The surface covered by the binder was a patch of strands and loops, edged by helix, on the probable chemoreceptor glutamine deamidase CheD from Alphaproteobacteria. It combined nonpolar side chains with exposed loop backbone and some charged groups. The binder was a 66-residue minibinder. All structures and outcomes were computed, with a prediction rather than an assay deciding each verdict.

Target sequence: MVSARESVERRMATRNEAQVRRYFDSKYKHMVVKLLPGEHYVSGEPSEMLVTVLGSCVSACIRDPETGIGGMNHFMLPEGEPGDWRASNAVMRYGNHAMEILINEILRLGCPRNRLEIKVFGGGNVLGNNSTNVGHRNADFVEEYLRNEGLIIASADLRGDCARRIHYYPASGKVDRLLMRRAADTQVFNKENSYRRGISKKTPPKDESDIELFD

Starting binder: MLVKVTAELTNLDTGEVETESVIVPANIDRTALAGDLLDYFIVDQGFEVDPDGRNIRLDLRREPVR

Predicted starting complex, target first:
């Protein structure tokens, strides 16, 4: 009976068929799955590369190194009542859910908790204004969640003032992170449509030095 | 409570439009969400933006999730 492995692959393929942003990319020679805020995806296919772009949001990249099964989320905490966001039940429930749904899906595929390899990214202050440190709050949350759950962060690139493009390969655990440099003049960000002007000054990486491998 | 947010980025010179939808909490910071969606459109999808950003408009619409 060869159905057990085929059964897992069929269940994962069924989830993949529900995702509209999955396609083959000849440049990377992988099936690309792109995630937006509020989404997560778990892969058991060595040919899949998970992609997300992070401004103030965070992403946890989690896998079982032994099976190569793993996934990624992309989220930000909602606004709570004035005061400490840690005291808001609604904020904590959403953040916990975003992490739990990813982890539990991996565990249900037979990947034990004590083998999980975890890398975290994002939480930047990319708007360049005096707004609320939304990115730092998201970064603080994901670090505190993992610490409280007794889960070890293998590598991280959190906070800062740049947007990040993340390419995650669950089968190998490889992460390529591309920084998008903020324009040096933050006054452009704060005028008419400050974010739009800052984005127009963001330059794609000029060379491979802006791409960093996180193993 | 979750809502569906549809983001529509328009090139005001050409009329080109890109649209994406996400499901997020109703009380999410709209400025932060807009920023992340702009980063997606520009950085990942390569949407053309003039140096001063005046050629684009981002519209966010909210609707209930079933």
């Amino acid at each position: 009976m060869v159905s057990a492995r085929e059964s897992v692959e069929r269940r994962m393929a069924t989830r993949n068929e529900a995702q509209v942003r999955r396609y083959f990319d000849s440049k990377y020679k992988h099936m690309v799955v792109k995630l937006l805020p509020g989404e997560h995806y778990v892969s058991g296919e060595p040919s899949e590369m998970l992609v997300t772009v992070l401004g103030s949001c965070v992403s946890a990249c989690i896998r079982d190194p032994e099976t190569g099964i793993g996934g990624m989320n992309h989220f930000m905490l909602p606004e709570g009542e004035p005061g400490d966001w840690r005291a808001s039940n609604a904020v904590m429930r959403y953040g916990n859910h975003a992490m739990e749904i990813l982890i539990n899906e991996i565990l249900r595929l037979g990947c034990p908790r004590n083998r999980l390899e975890i890398k975290v990214f994002g939480g930047g202050n990319v708007l360049g204004n005096n707004s609320t440190n939304v990115g730092h709050r998201n970064a603080d949350f994901v670090e505190e969640y993992l610490r409280n759950e007794g889960l070890i962060i293998a590598s991280a690139d959190l906070r800062g003032d740049c947007a990040r493009r993340i390419h995650y390969y669950p089968a190998s655990g490889k992460v390529d992170r591309l920084l998008m440099r903020r324009a040096a003049d933050t006054q452009v960000f704060n005028k008419e449509n400050s974010y739009r002007r800052g984005i127009s000054k963001k330059t794609p990486p000029k060379d491979e030095s802006d791409i960093e491998l996180f193993d | 409570m979750l809502v569906k947010v549809t983001a529509e980025l328009t090139n005001l010179d050409t009329g080109e439009v890109e649209t994406e939808s996400v499901i997020v909490p109703a009380n999410i910071d709209r400025t932060a969400l807009a920023g992340d969606l702009l980063d997606y459109f520009i950085v990942d999808q390569g949407f053309e933006v003039d140096p001063d950003g005046r050629n684009i408009r981002l519209d966010l619409r909210r609707e209930p999730v079933r």

At the start, the binder's second strand lay across target Leu36, Pro37, Pro78 and Tyr94, and the following loop met target Met76 and Glu79. The binder's first helix placed Asp36 against the target's Gly55–Cys57 loop and continued toward target Val53 and Lys34. Each round applied a mutation to the baseline, meaning the best design so far.

Round 1 tried Tyr40Phe, and the prediction, in a word, was neutral. In the binder's first helix, Tyr40 had rested against target Leu36. Phenylalanine kept that contact and also reached target Lys34 as the binder shifted. The hydroxyl appeared dispensable, but removing it brought no clear gain, so tyrosine stayed.

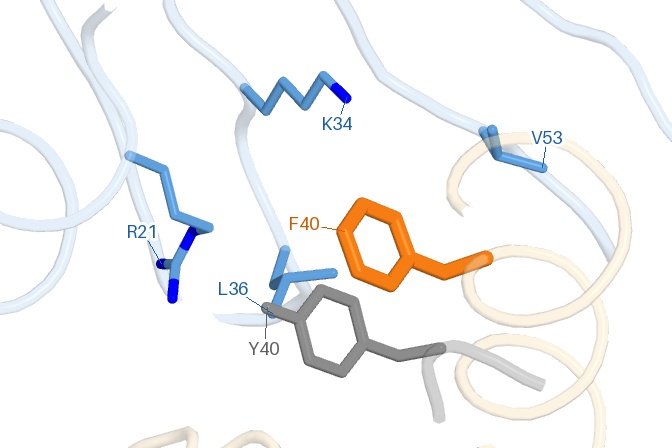
Tyr40Phe, with the old side chain in gray, the new one in orange, and target Arg21, Lys34, Leu36 and Val53 in blue. Each close-up shows one of several predicted models, with close polar atoms joined by dashes; the discussion ignores those that don't recur across predictions.

Against the baseline, Asn27Trp lowered predicted affinity in round 2 and was dropped. This loop asparagine had hydrogen-bonded to the backbone of target Glu79 through both its backbone and its side chain. Tryptophan kept only the backbone bond and leaned on target Pro78. The binder moved, its Asp36 gaining a hydrogen bond to target His74 while its Val24 left target Pro37. Accommodating the large ring may have cost more than the new contacts returned.

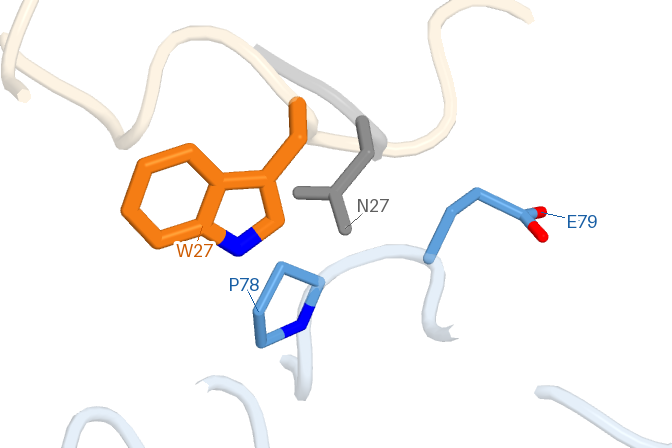
Asn27Trp beside target Pro78 and Glu79.

Model output for Pro25Asn in round 3 was severely impaired binding. Proline, in the second strand, had nestled against target Pro78 and Tyr94, whereas the asparagine variant could not be placed reliably. The rigid, nonpolar ring probably both fitted those target rings and shaped the binder's backbone. Proline was retained.

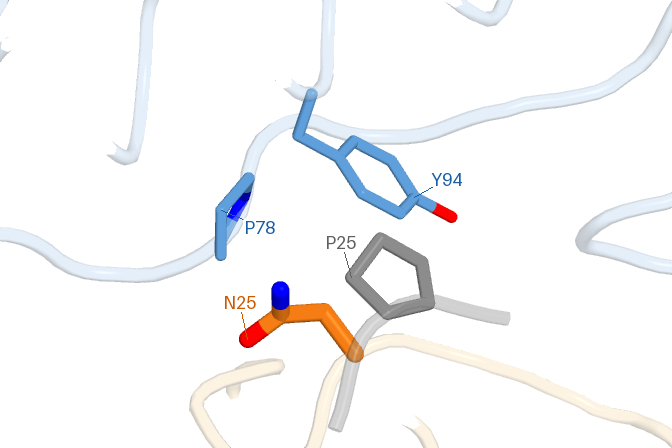
Pro25Asn with target Pro78 and Tyr94.

All told, the Asp36Glu variant of round 4 was predicted to bind more strongly. Aspartate in the first helix had already hydrogen-bonded to the backbone of target Gly55, Ser56 and Cys57. Glutamate preserved those bonds, added one to target His74, and made contact with target Pro37 and Met76. Its extra methylene seemed to let the same acidic group fit the site more fully. This variant became the baseline.

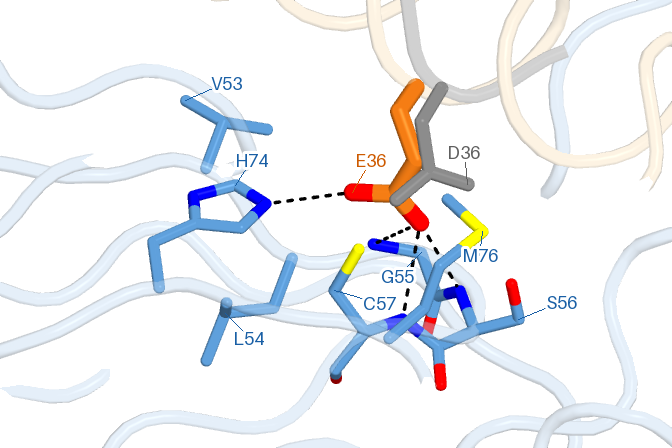
Asp36Glu among target Gly55, Ser56, Cys57, His74 and Met76.

For Ile28Val in round 5, the one-word prediction was worse. The loop isoleucine had lain against target Met76. Valine touched both Met76 and Pro78 of the target in a shifted arrangement that also brought binder Asp29 to target Val134. The added contacts did not explain the decline, although the shorter side chain may have fitted less snugly. Isoleucine stayed.

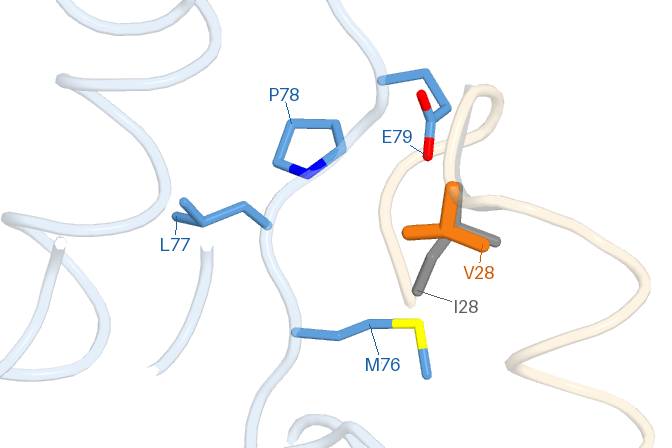
Ile28Val near target Met76, Leu77, Pro78 and Glu79.

Relative to the baseline, Ala32Lys sharply reduced computed affinity in round 6 and was discarded. Alanine in the first helix had sat against target Met76, and with lysine no dependable binding arrangement emerged. A long, charged side chain probably found too little room where a methyl group had met a nonpolar surface.

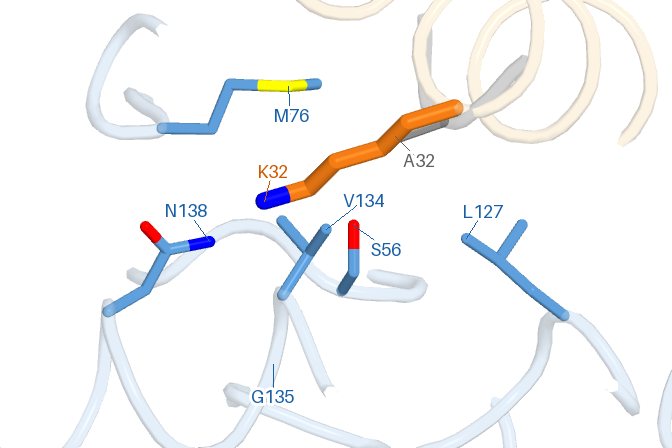
Ala32Lys overlaid on the earlier design's pose, with target Ser56, Met76, Leu127 and Val134.

In round 7, the model returned much weaker binding for Leu58Glu. Both side chains at this third-strand position only grazed target Phe189, though the binder shifted and its Tyr40 reached target Lys34. These contacts did not account for the loss. A charge in place of leucine may have disturbed the binder's own hydrophobic packing. The baseline stood.

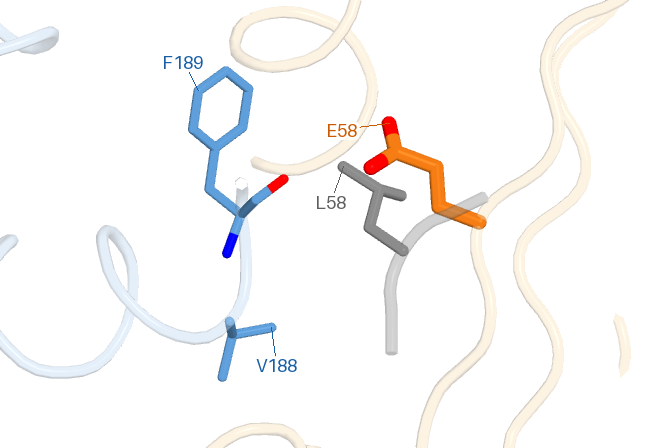
Leu58Glu beside target Val188 and Phe189.

Overall, the Pro51Leu variant of round 8 was expected to bind far more weakly, and it was set aside. The loop proline had brushed target Ile199, Ser200 and Lys201, while leucine made no lasting contact. The binder also moved, separating its Val24 from target Pro37. With so little direct contact at stake, proline's restraint on the loop was a plausible explanation.

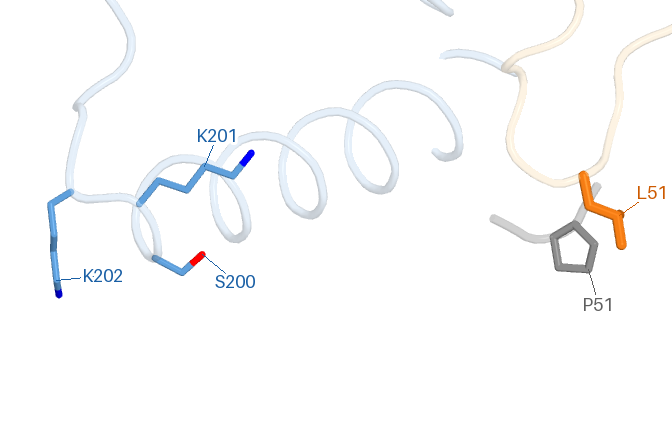
Pro51Leu with target Ser200, Lys201 and Lys202.

The prediction for Leu37Ala in round 9 was, in short, much worse. In this baseline, Leu37 of the first helix only lightly touched target Pro37, yet trimming it left the binder without a credible placement. That slight contact hardly explained the effect, so leucine may also have braced the helix against the rest of the binder. It was kept.

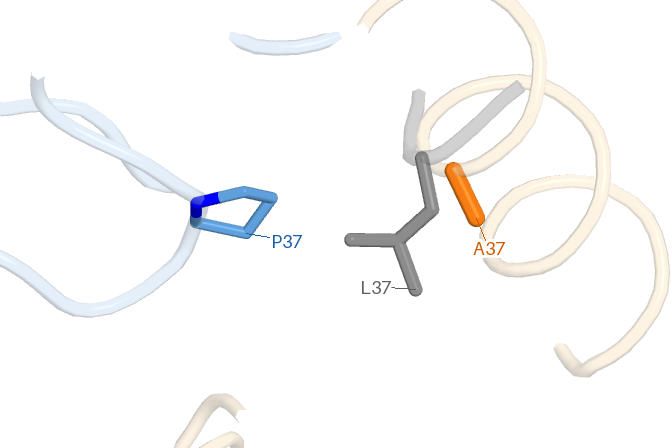
Leu37Ala superimposed on the earlier design's pose, next to target Pro37.

In round 10, Asn27Tyr held predicted affinity at about the baseline level and was not adopted. Like tryptophan, tyrosine kept the loop's backbone bond to target Glu79 and lost the side-chain bond. Elsewhere, binder Glu36 gained packing with target Leu54 and His74, and binder Leu37 with target Pro37. The side-chain bond therefore looked optional. Tryptophan's penalty more likely came from its bulk or shape, though the two rings were tried on different baselines.

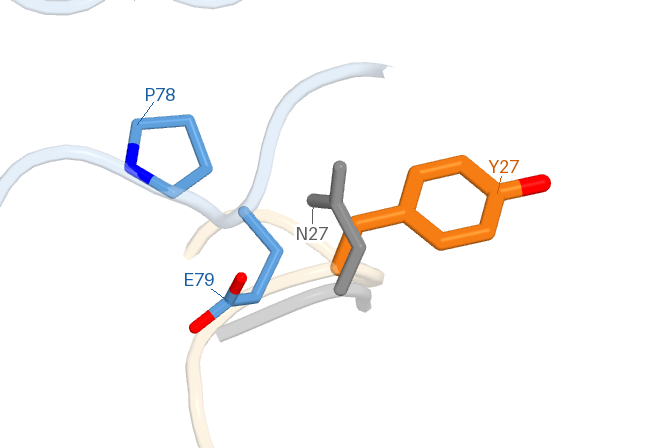
Asn27Tyr alongside target Pro78 and Glu79.

Modelling Leu38Phe in round 11 gave greatly impaired binding. Leucine in the first helix had skimmed target Ile199, and phenylalanine found no consistent partner on the target. The binder shifted, bringing its Tyr40 onto target Lys34. The contacts left the size of the loss unexplained, but the bulkier ring may have fitted poorly within the binder. Leucine remained.

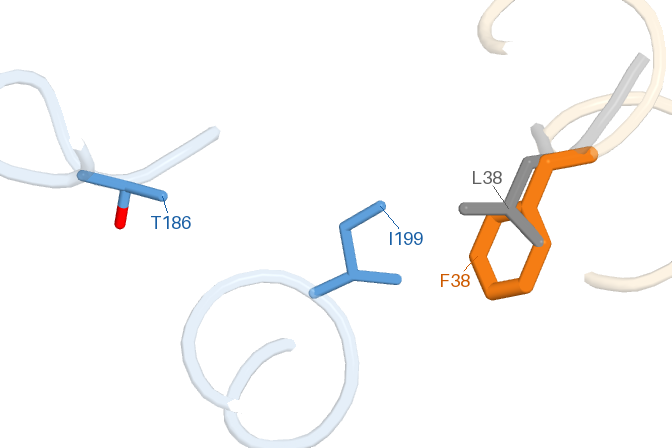
Leu38Phe near target Thr186 and Ile199.

Taken as a whole, the Glu36Tyr variant of round 12 bound far more weakly in the model. Glutamate had linked the first helix to target His74 and the Gly55–Cys57 backbone, and with tyrosine the binder's position became uncertain. Since both acids had been accommodated, the site appeared to favor a carboxylate, whose hydrogen bonding a broad, neutral ring could not reproduce. Glutamate stayed.

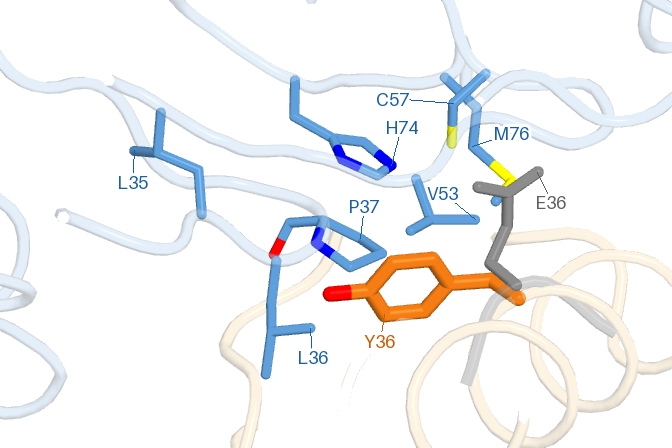
Glu36Tyr laid over the earlier design's pose, with target Pro37, Cys57, His74 and Met76.

Summed up in a word, the prediction for Asp39Leu in round 13 was better. Aspartate in the first helix had made only glancing contact with target Val53, Gly55 and Ala163. Leucine settled against target Val53 and Ala163 as the binder adjusted its position. It probably helped by covering a nonpolar patch that offered a charged group little in return for lost water. Leu39 joined Glu36 in the baseline.

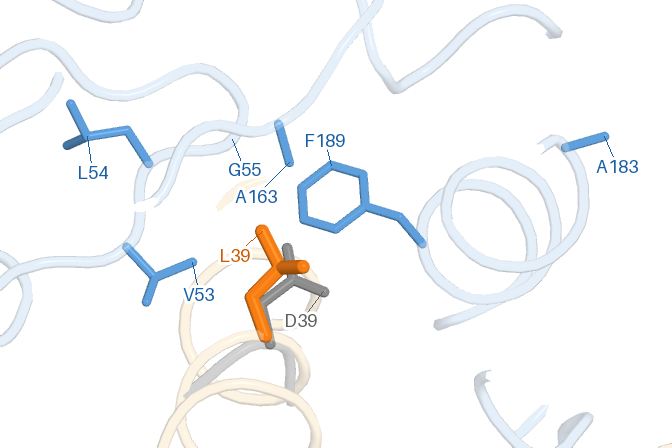
Asp39Leu with target Val53, Gly55 and Ala163.

Compared with that baseline, Thr31Lys left computed affinity about level in round 14. Early in the first helix, either side chain scarcely reached target Leu127. The binder shifted and its Glu36 gained packing with target Leu54 and His74, without evident benefit. Lysine presumably had more room here than at neighboring position 32. The mutation was not carried forward.

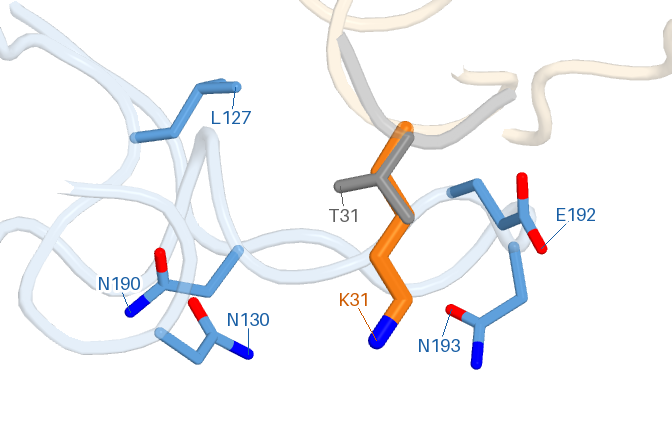
Thr31Lys near target Leu127, Asn130 and Glu192.

The model's result for Val49Ala in round 15 was essentially unaltered binding. Neither residue at this loop position kept up a contact with the target, although a shift brought binder Asp44 against target Val53. Valine's branching seemed to matter little to the interface, and the baseline was unchanged.

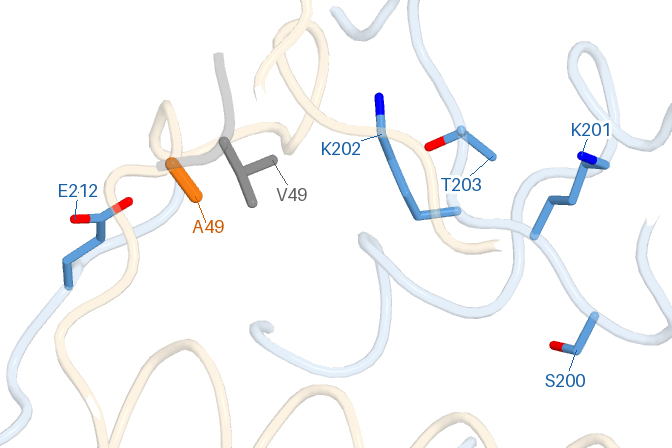
Val49Ala with target Ser200, Lys201, Lys202 and Thr203.

All told, the Leu33Ser variant of round 16 was predicted to bind much more weakly. Leucine in the first helix had bridged target Pro37 and Met76, while the serine variant yielded no trustworthy complex. A small polar side chain probably could not cover that hydrophobic surface, so leucine was retained.

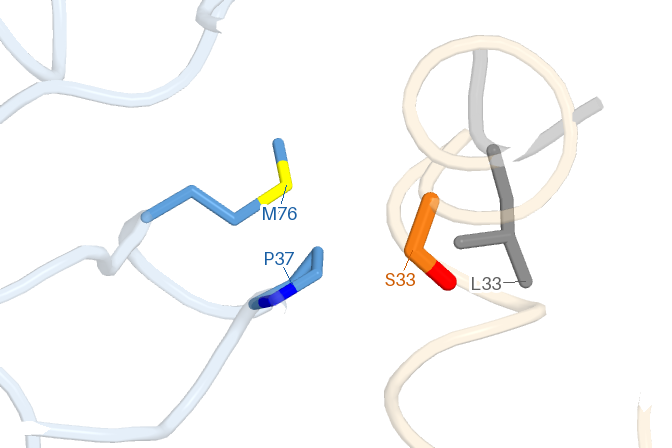
Leu33Ser placed on the earlier design's pose, beside target Pro37 and Met76.

For Asp44Glu in round 17, the computed verdict was simply neutral. Aspartate in the first helix had formed salt bridges with target Lys34 and Arg165. In a shifted pose, glutamate kept both, added a backbone hydrogen bond to target Lys34, and lay against target Val53 and Arg165. The shared negative charge seemed to matter more than reach or added contacts. Aspartate stayed.

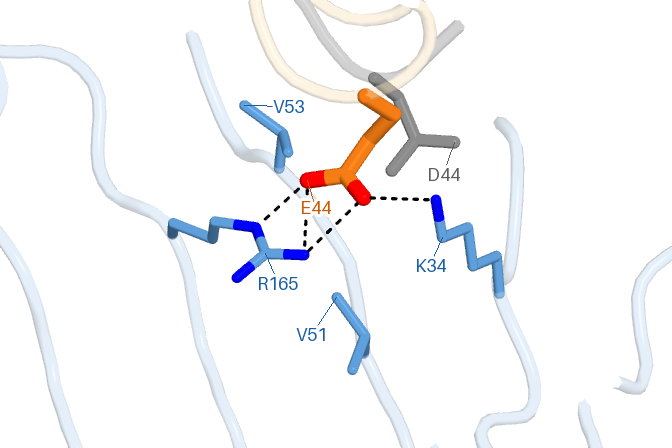
Asp44Glu among target Lys34, Val51, Val53 and Arg165.

In round 18, Arg57Ser kept modelled affinity near the baseline. Arginine in the third strand had no persistent target contact, and serine only brushed target Ile211 after the binder moved. Neither appeared to contribute much, and the mutation was not taken up.

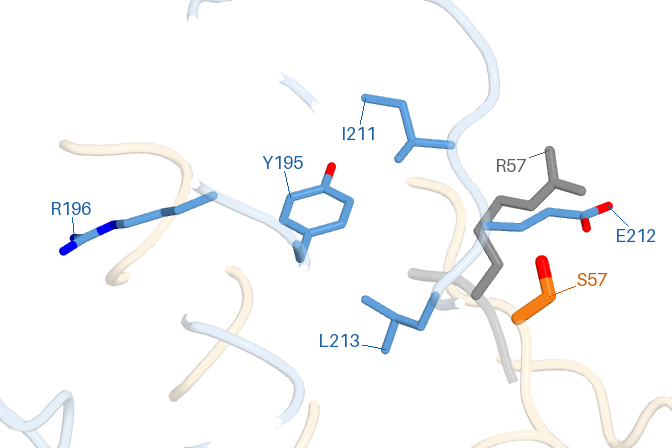
Arg57Ser near target Tyr195, Arg196 and Ile211.

The best design overall was Asp36Glu + Asp39Leu. It was predicted to bind far better than the starting binder, and its interface was modelled with confidence.

Final binder: MLVKVTAELTNLDTGEVETESVIVPANIDRTALAGELLLYFIVDQGFEVDPDGRNIRLDLRREPVR

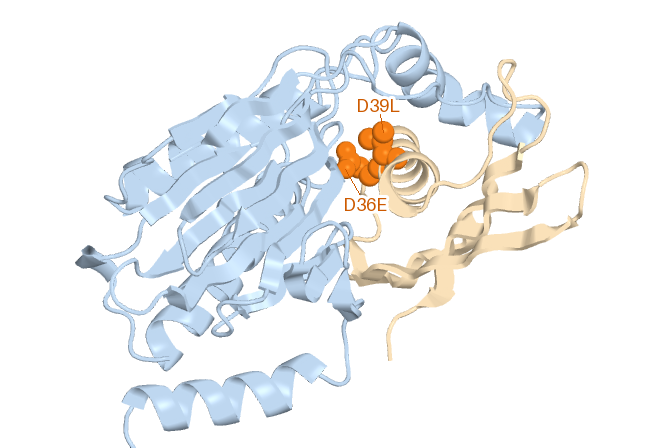
The whole final complex, with the target in pale blue, the binder in pale orange, and the Asp36Glu + Asp39Leu side chains as orange spheres.

For this target, the predictions favored an acid at binder position 36, preferably glutamate, which reached target His74 as well as the Gly55–Cys57 backbone. Around it they favored closely fitted nonpolar binder residues: Pro25 against target Pro78 and Tyr94, Ile28 and a small Ala32 against target Met76, Leu33 across target Pro37 and Met76, and Leu39 over target Val53 and Ala163. Either tyrosine or phenylalanine served at binder position 40 beside target Leu36, and either acid at position 44 paired with target Lys34 and Arg165. Binder position 27 held target Glu79 through its backbone and accepted asparagine or tyrosine.

The predictions disfavored polar or charged replacements at binder positions 25, 32 and 33, tryptophan at 27, valine at 28 and tyrosine at 36. They also favored preserving binder Leu37, Leu38, Pro51 and Leu58, which had little contact with the target but may have held the binding surface in shape.